Scientist: A tryptophan sits on a strand in this site, among other aromatic and aliphatic side chains. It belongs to our target, a VOC family protein from a Paracoccaceae bacterium, and the binder is a nanobody.

Target: MTENFKPQPGQICWNELNASDLEAAKKFYSEVMGWTSQDMPDYQYTLFLNDGVPVAGYMDIAFIADGDQIPPNWFVYLTVANMDEALAKVNSNGGAVMKEPFHVDNMGTIAIVVDAAKAVVGLVEPD

Starting nanobody: QVQLQESGGGLVQPGGSLRLSCAASGTRYGLYFMGWYRQAPGKERELVASIFPFRGNIYAESVEGRFTISRDNVKNTLYLQMNSLKPEDTAMYYCRDLVTESWGQGTQVTVSS

In silico complex, binder last:
Amino acid sequence: MTENFKPQPGQICWNELNASDLEAAKKFYSEVMGWTSQDMPDYQYTLFLNDGVPVAGYMDIAFIADGDQIPPNWFVYLTVANMDEALAKVNSNGGAVMKEPFHVDNMGTIAIVVDAAKAVVGLVEPD
Amino acid sequence: QVQLQESGGGLVQPGGSLRLSCAASGTRYGLYFMGWYRQAPGKERELVASIFPFRGNIYAESVEGRFTISRDNVKNTLYLQMNSLKPEDTAMYYCRDLVTESWGQGTQVTVSS
């Protein structure tokens, strides 16, 4: 339980709140979940922690393309074993690729897709 | 409690290369929130490079293109590859866990002819 970033295919490996009121979010999740927070200003990001362990991130929705046109949302990253195979299945199962695969050094290959239910989700093939 | 131990520093000529290592133990979430900092005599510690999940790596402007941060979660080790070293890179280099804000003891890098 001490390694939140041991992603296995089929699991969520990370999640982020995209919203426009950080202080309200901090207060809400502190009261509801007992989370604490740690600002990471160099990344324009805030971590939410449970018992000192990072469990989620917060990103100002203004930093997302077209962020003024989407509601606040929780965004997840799902782990896949092989990106090419996953994207082929996305395309053949009523989804679409929104952002083609890109590499994040020291993390893996990421793509952004829209699923068949029209939800936006991240896919990650770990390095 | 996270414990961090740096190694790989030393004396090198301008234009040379070094690879710093930071052995980590006691982390509860792996080496996903890590940084290298340095402190030259008479100056404050400054960020050199950091890793952050899904946000990518950050490098100080003065080292961009010359230094590369990386990690090996199997060996539980953070690295800083330093190429094209300059005298102004002379400093004590520190590994840091960005979440716990823990520091290592440092390793000296000296760039001089």

How should I read the results?

Colleague: Structures and binding effects alike are computed by a model, not measured. Numbering is sequential along each chain. Every mutation is in the nanobody, and each variant is compared with the working design, the best so far.

Scientist: What do Arg28Lys and Phe33Leu in CDR1 do, together with Asn57Asp in CDR2?

Colleague: The modelled interface deteriorates sharply. Originally, Arg28 forms a salt bridge with the target's Asp51, Phe33 lies against its Phe5, Leu47 and Pro54, and Asn57 grazes its Asp105. Shorter side chains or repulsion between aspartates could hurt, but the variant has no reliable pose to inspect.

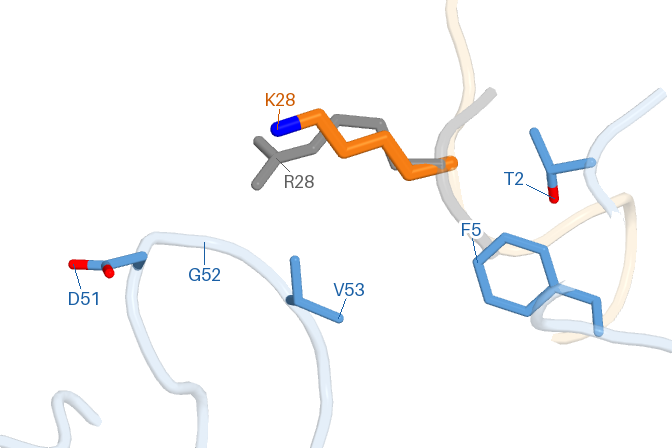
Arg28Lys near target Asp51 and Val53, with the old side chain gray, the new one orange and target residues blue. These views use one predicted model apiece and draw its polar contacts as dashes; some don't hold up in repeat predictions, and the text doesn't count them.

Scientist: And Phe54Leu alone, in CDR2?

Colleague: It is far less likely to bind, by the model. Phe54 nestles against that tryptophan, the target's Trp14, along with Tyr77, Met107, Ile110 and Val124. With leucine the binder cannot be placed confidently, which suggests this hydrophobic pocket prefers a broad ring.

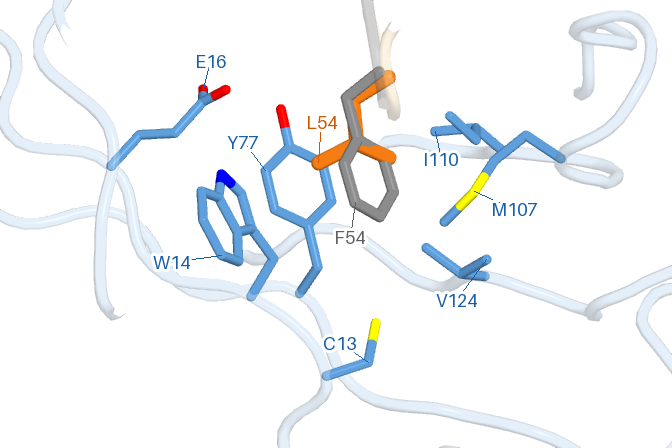
Phe54Leu among target Trp14, Tyr77, Met107, Ile110 and Val124.

Scientist: What about the same swap nearby, Phe52Leu?

Colleague: Predicted binding is much weaker. Phe52 covers the target's Met40, Tyr43, Tyr45 and Leu47. Leucine may fit that patch poorly, though without a dependable pose its contacts are unknown.

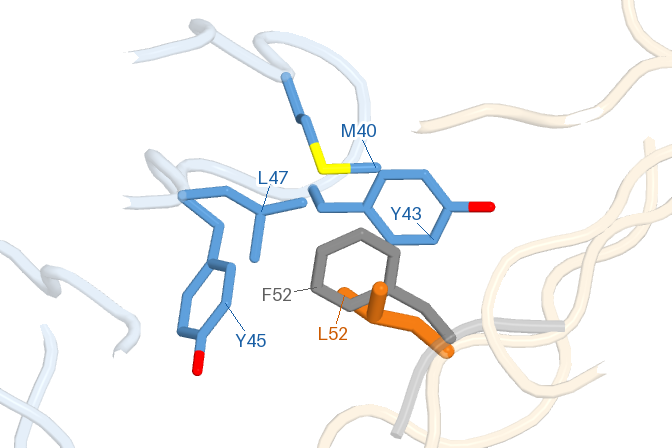
Phe52Leu beside target Met40, Tyr43, Tyr45 and Leu47.

Scientist: Suppose Phe52Leu and Phe54Leu come together, with Ile58Lys in the same loop?

Colleague: The modelled interface deteriorates, though less than with either leucine alone. Leu52 loses the target's Tyr45 and Leu47, and Leu54 loses Val124. Lys58 stays against target Tyr43 and trades isoleucine's packing with Asp42 for a hydrogen bond to its backbone. That might compensate in part, but the contacts don't settle why the drop is milder.

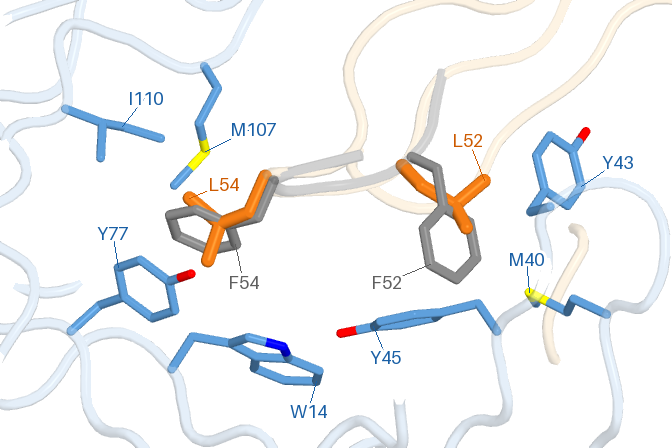
Phe52Leu and Phe54Leu with target Trp14, Met40, Tyr43 and Tyr77.

Scientist: How does Phe33Tyr fare?

Colleague: Predicted binding is essentially unchanged. The ring keeps the target's Leu47 and Pro54 but leaves Phe5, while CDR3 picks up contacts with target Gln38, Met40 and Leu49. Gains and losses may cancel. The starting sequence remains the working design.

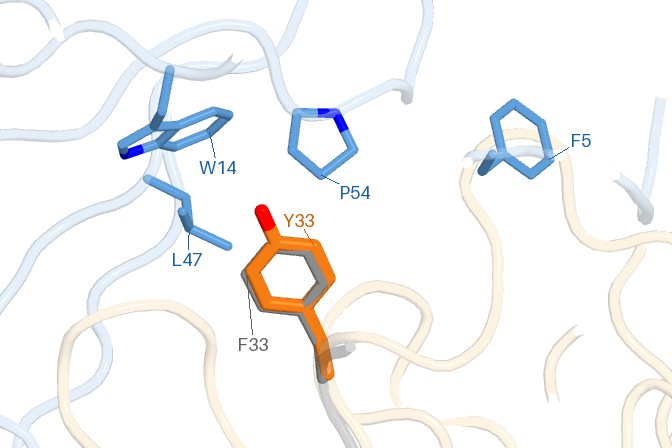
Phe33Tyr near target Phe5, Trp14, Leu47 and Pro54.

Scientist: What happens with Ile51Trp, Phe52Ile and Arg55Met, all in CDR2?

Colleague: By the model, binding becomes far less likely, and no trustworthy pose emerges. Tryptophan adds bulk where Ile51 meets the target's Asn106, isoleucine removes the ring beside its Tyr43 and Tyr45, and methionine cannot reproduce Arg55's salt bridge to its Glu16. Any of these could contribute.

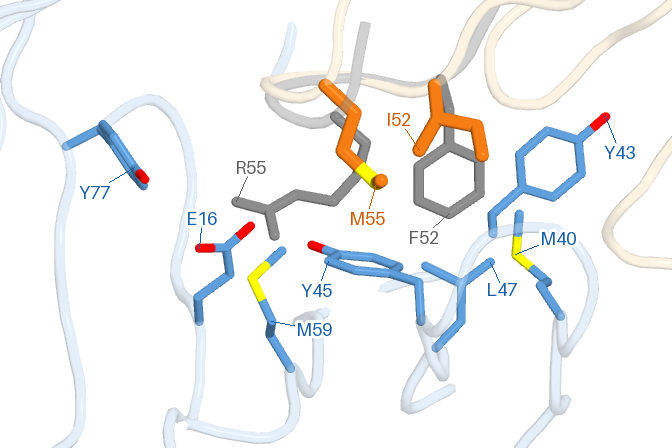
Arg55Met and Phe52Ile with target Glu16, Met40, Tyr43 and Tyr45.

Scientist: And Tyr32Asn and Phe33Leu in CDR1, plus Val99Thr in CDR3?

Colleague: This variant is predicted to bind much more weakly. Tyr32 normally contacts the target's Phe5 and Met107, and Val99 rests against its Pro54, as Phe33 does. Removing both rings and adding polarity plausibly spoils that hydrophobic packing, although the new placement is too uncertain to tell.

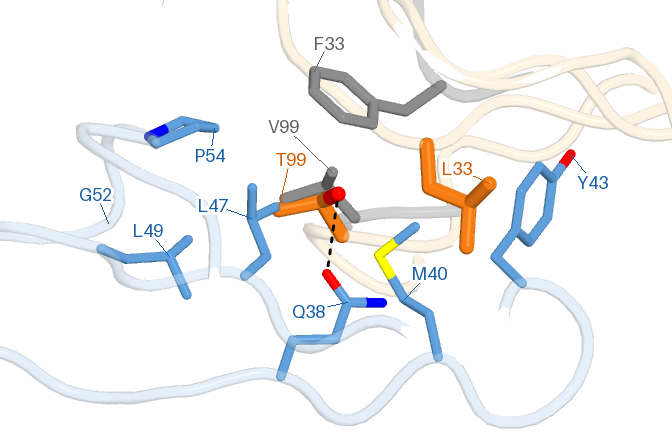
Val99Thr and Phe33Leu near target Gln38, Leu47 and Pro54.

Scientist: What of Ser50Tyr, Gly56Asn and Ile58Met in CDR2?

Colleague: The modelled interface deteriorates severely. All three positions border the target's Tyr43: Ser50 hydrogen-bonds to it, Gly56 brushes it, and Ile58 leans against it. Larger residues at 50 and 56 may crowd it, but there is no convincing pose to check.

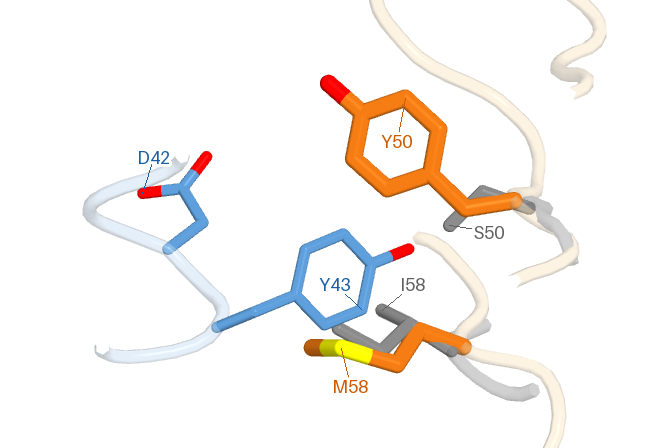
Ser50Tyr and Ile58Met beside target Asp42 and Tyr43.

Scientist: How about Arg28Met, Tyr32Trp and Asn57Tyr?

Colleague: The model finds binding much less likely and settles on no firm pose. Methionine forfeits the charge paired with target Asp51, tryptophan may not preserve Tyr32's hydrogen bond to the target's Phe5 backbone, and tyrosine adds bulk near its Asp105. Their effects cannot be separated.

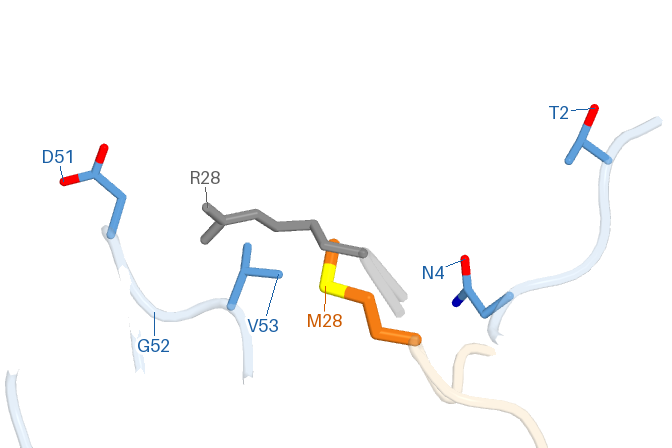
Arg28Met near target Asp51, Gly52 and Val53.

Scientist: What does Leu98Val do in CDR3?

Colleague: It greatly weakens predicted binding, leaving the pose uncertain. Leu98 hydrogen-bonds to the target's Gln38 through its backbone, which valine could also do, so the contacts don't explain this. Branching closer to the backbone might alter the loop.

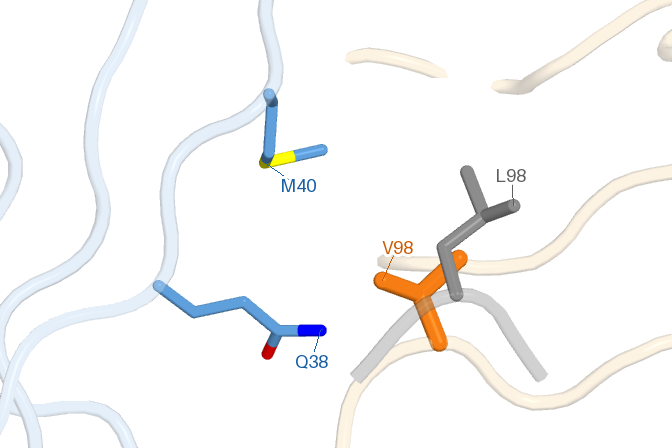
Leu98Val beside target Gln38 and Met40.

Scientist: And Tyr29His in CDR1, with Phe52Val and Asn57Ser in CDR2?

Colleague: The modelled interface improves greatly, and this becomes the working design. Ser57 hydrogen-bonds to the target's Asp105 and Asn106, which asparagine only skimmed, so a short hydroxyl side chain seems to suit that polar loop. Val52 keeps target Met40, Tyr43 and Tyr45 but loses Leu47. His29 makes only faint contact, where tyrosine lay against target Val53 and Pro54.

Elsewhere, Phe54 gains the target's Cys13 and Tyr32 gains its Pro7, while Arg28's salt bridge and Tyr32's hydrogen bond disappear. No single mutation can take the credit, but position 52 evidently needs no ring in this combination.

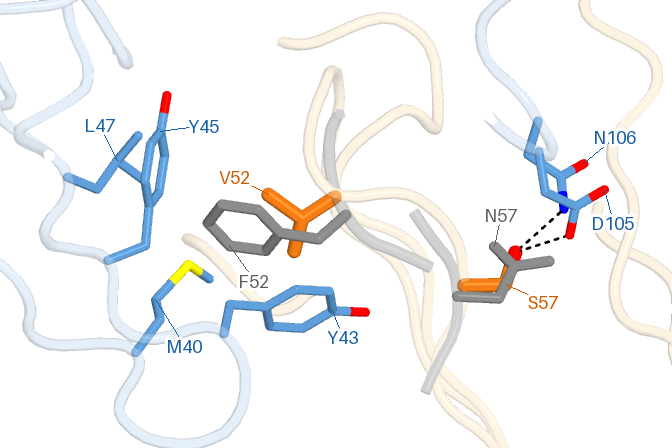
Phe52Val and Asn57Ser with target Tyr43, Tyr45, Asp105 and Asn106.

Scientist: What does Phe33Tyr do in this background?

Colleague: Now it is predicted to bind far more weakly. Phe33 here touches the target's Trp14, whereas tyrosine gives that up for Met40. Val52 also loses target Tyr45 and Phe54 loses Cys13, although Arg28's salt bridge returns. The hydroxyl, tolerated earlier, may be awkward once the ring sits against Trp14.

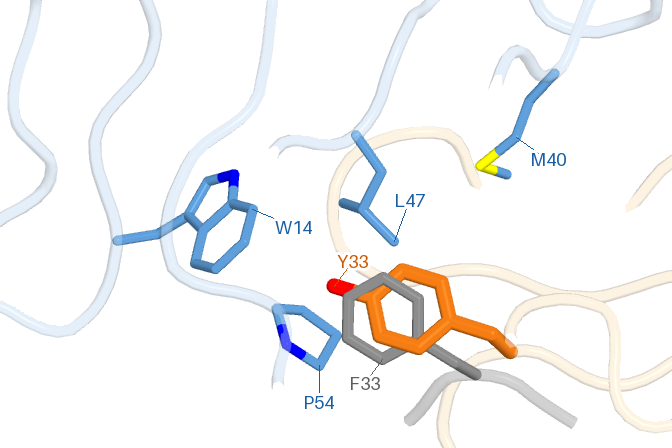
Phe33Tyr among target Trp14, Met40, Leu47 and Pro54.

Scientist: And Pro53Ile, in CDR2?

Colleague: Tighter binding is predicted, so it joins the working design. Proline touches the target's Phe5, while isoleucine reaches Trp14. The backbone hydrogen bond to target Tyr43 also passes from Ile51 to Ile58, and His29 settles against target Pro54. More hydrophobic surface against the tryptophan, or a backbone freed from proline's ring, could explain the gain.

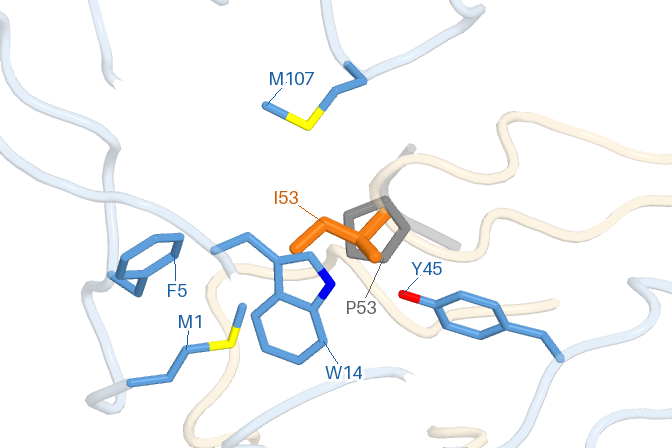
Pro53Ile near target Phe5, Trp14 and Met107.

Scientist: What about Tyr32Gln in CDR1?

Colleague: That variant is less likely to bind, by the model. Tyrosine spans the target's Phe5, Pro7 and Met107, and glutamine retains only Phe5. Ile53 picks up Met107, but a flexible polar chain appears a poor substitute for the ring on this nonpolar surface.

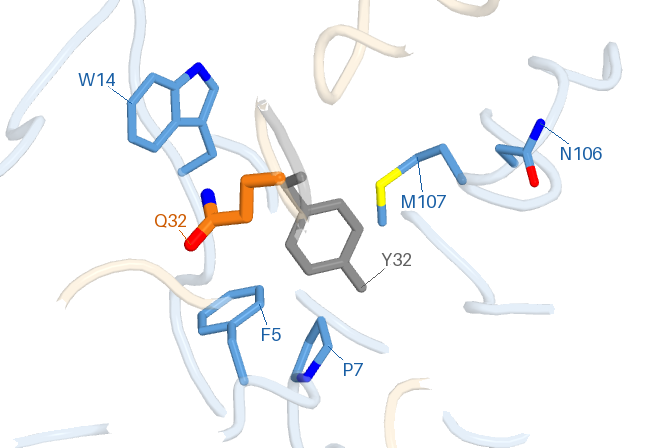
Tyr32Gln with target Phe5, Pro7 and Met107.

Scientist: And Ile51Arg in CDR2?

Colleague: The modelled interface deteriorates heavily. Arginine keeps isoleucine's contact with the target's Asn106 and adds hydrogen bonding and a salt bridge to Asp105. However, Ser57 loses its hydrogen bond to Asn106 and its packing against Asp105, and Ile58 loses its backbone bond to target Tyr43. The long charged chain seems to disrupt more than it contributes.

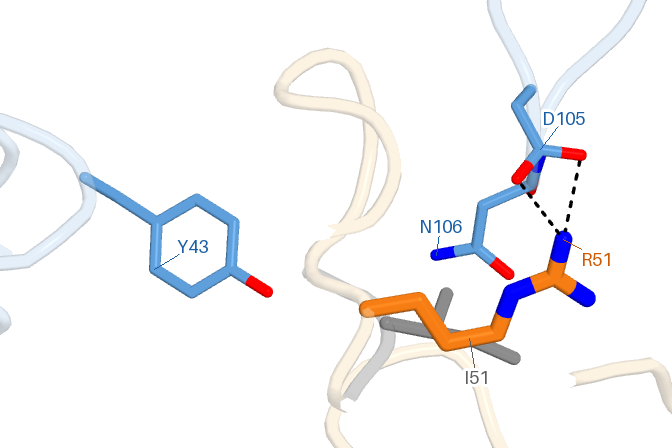
Ile51Arg beside target Tyr43, Asp105 and Asn106.

Scientist: How do Gly30Arg and Tyr32Gln in CDR1 fare with Ile58Val in CDR2?

Colleague: Much weaker binding is predicted. Arg30, like glycine, merely skirts the target's N-terminal segment, and Gln32 keeps none of tyrosine's contacts steadily. Val58 still touches target Tyr43 but loses the backbone bond to it and the packing with Asp42. Tyr32Gln hurts on its own, so it probably accounts for part of this.

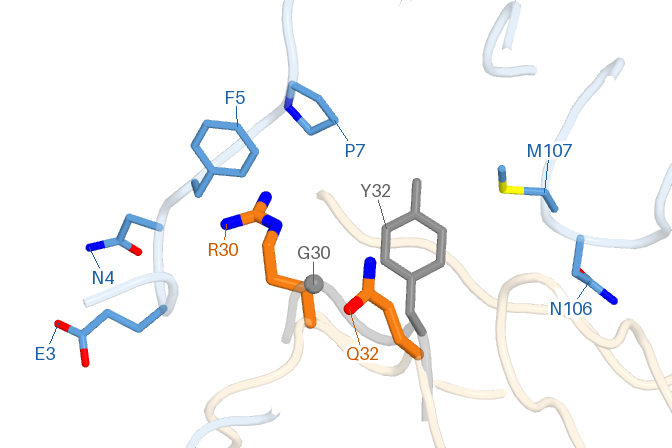
Gly30Arg and Tyr32Gln near target Glu3, Phe5, Pro7 and Met107.

Scientist: Which design is best overall?

Colleague: The one carrying Tyr29His, Phe52Val, Pro53Ile and Asn57Ser. Its modelled interface is confident and much improved over the start.

Final nanobody: QVQLQESGGGLVQPGGSLRLSCAASGTRHGLYFMGWYRQAPGKERELVASIVIFRGSIYAESVEGRFTISRDNVKNTLYLQMNSLKPEDTAMYYCRDLVTESWGQGTQVTVSS

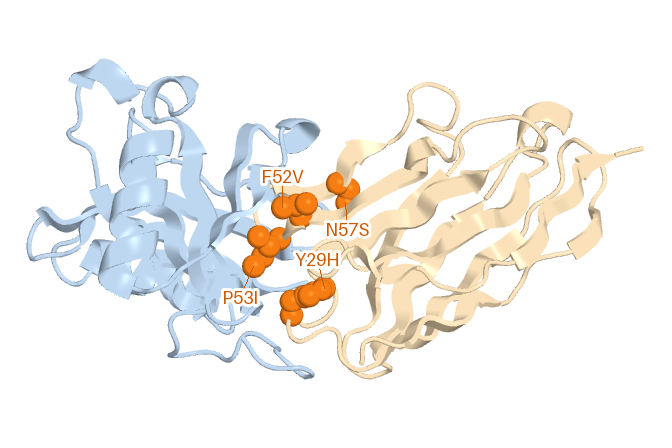
The final complex, with the target pale blue, the binder pale orange and side chains that differ from the start as orange spheres.

Scientist: So what does this target want from a binder?

Colleague: The predictions favor hydrophobic cover around its Trp14, from the nanobody's Phe33, Ile53 and Phe54, with Tyr32 across the target's Phe5, Pro7 and Met107. Around target Tyr43, the best design has a hydrogen-bonding Ser50, a nonpolar Ile58 and a compact Val52. A small polar Ser57 meets the target's Asp105 and Asn106, though it and Val52 succeed only as part of a combination with His29.

They argue against leucine at 52 or 54, glutamine at 32, valine in place of Leu98, and tyrosine at 33 once that ring meets the tryptophan. They also favor keeping Ile51 over arginine, since a new salt bridge can come at the expense of the contacts around it.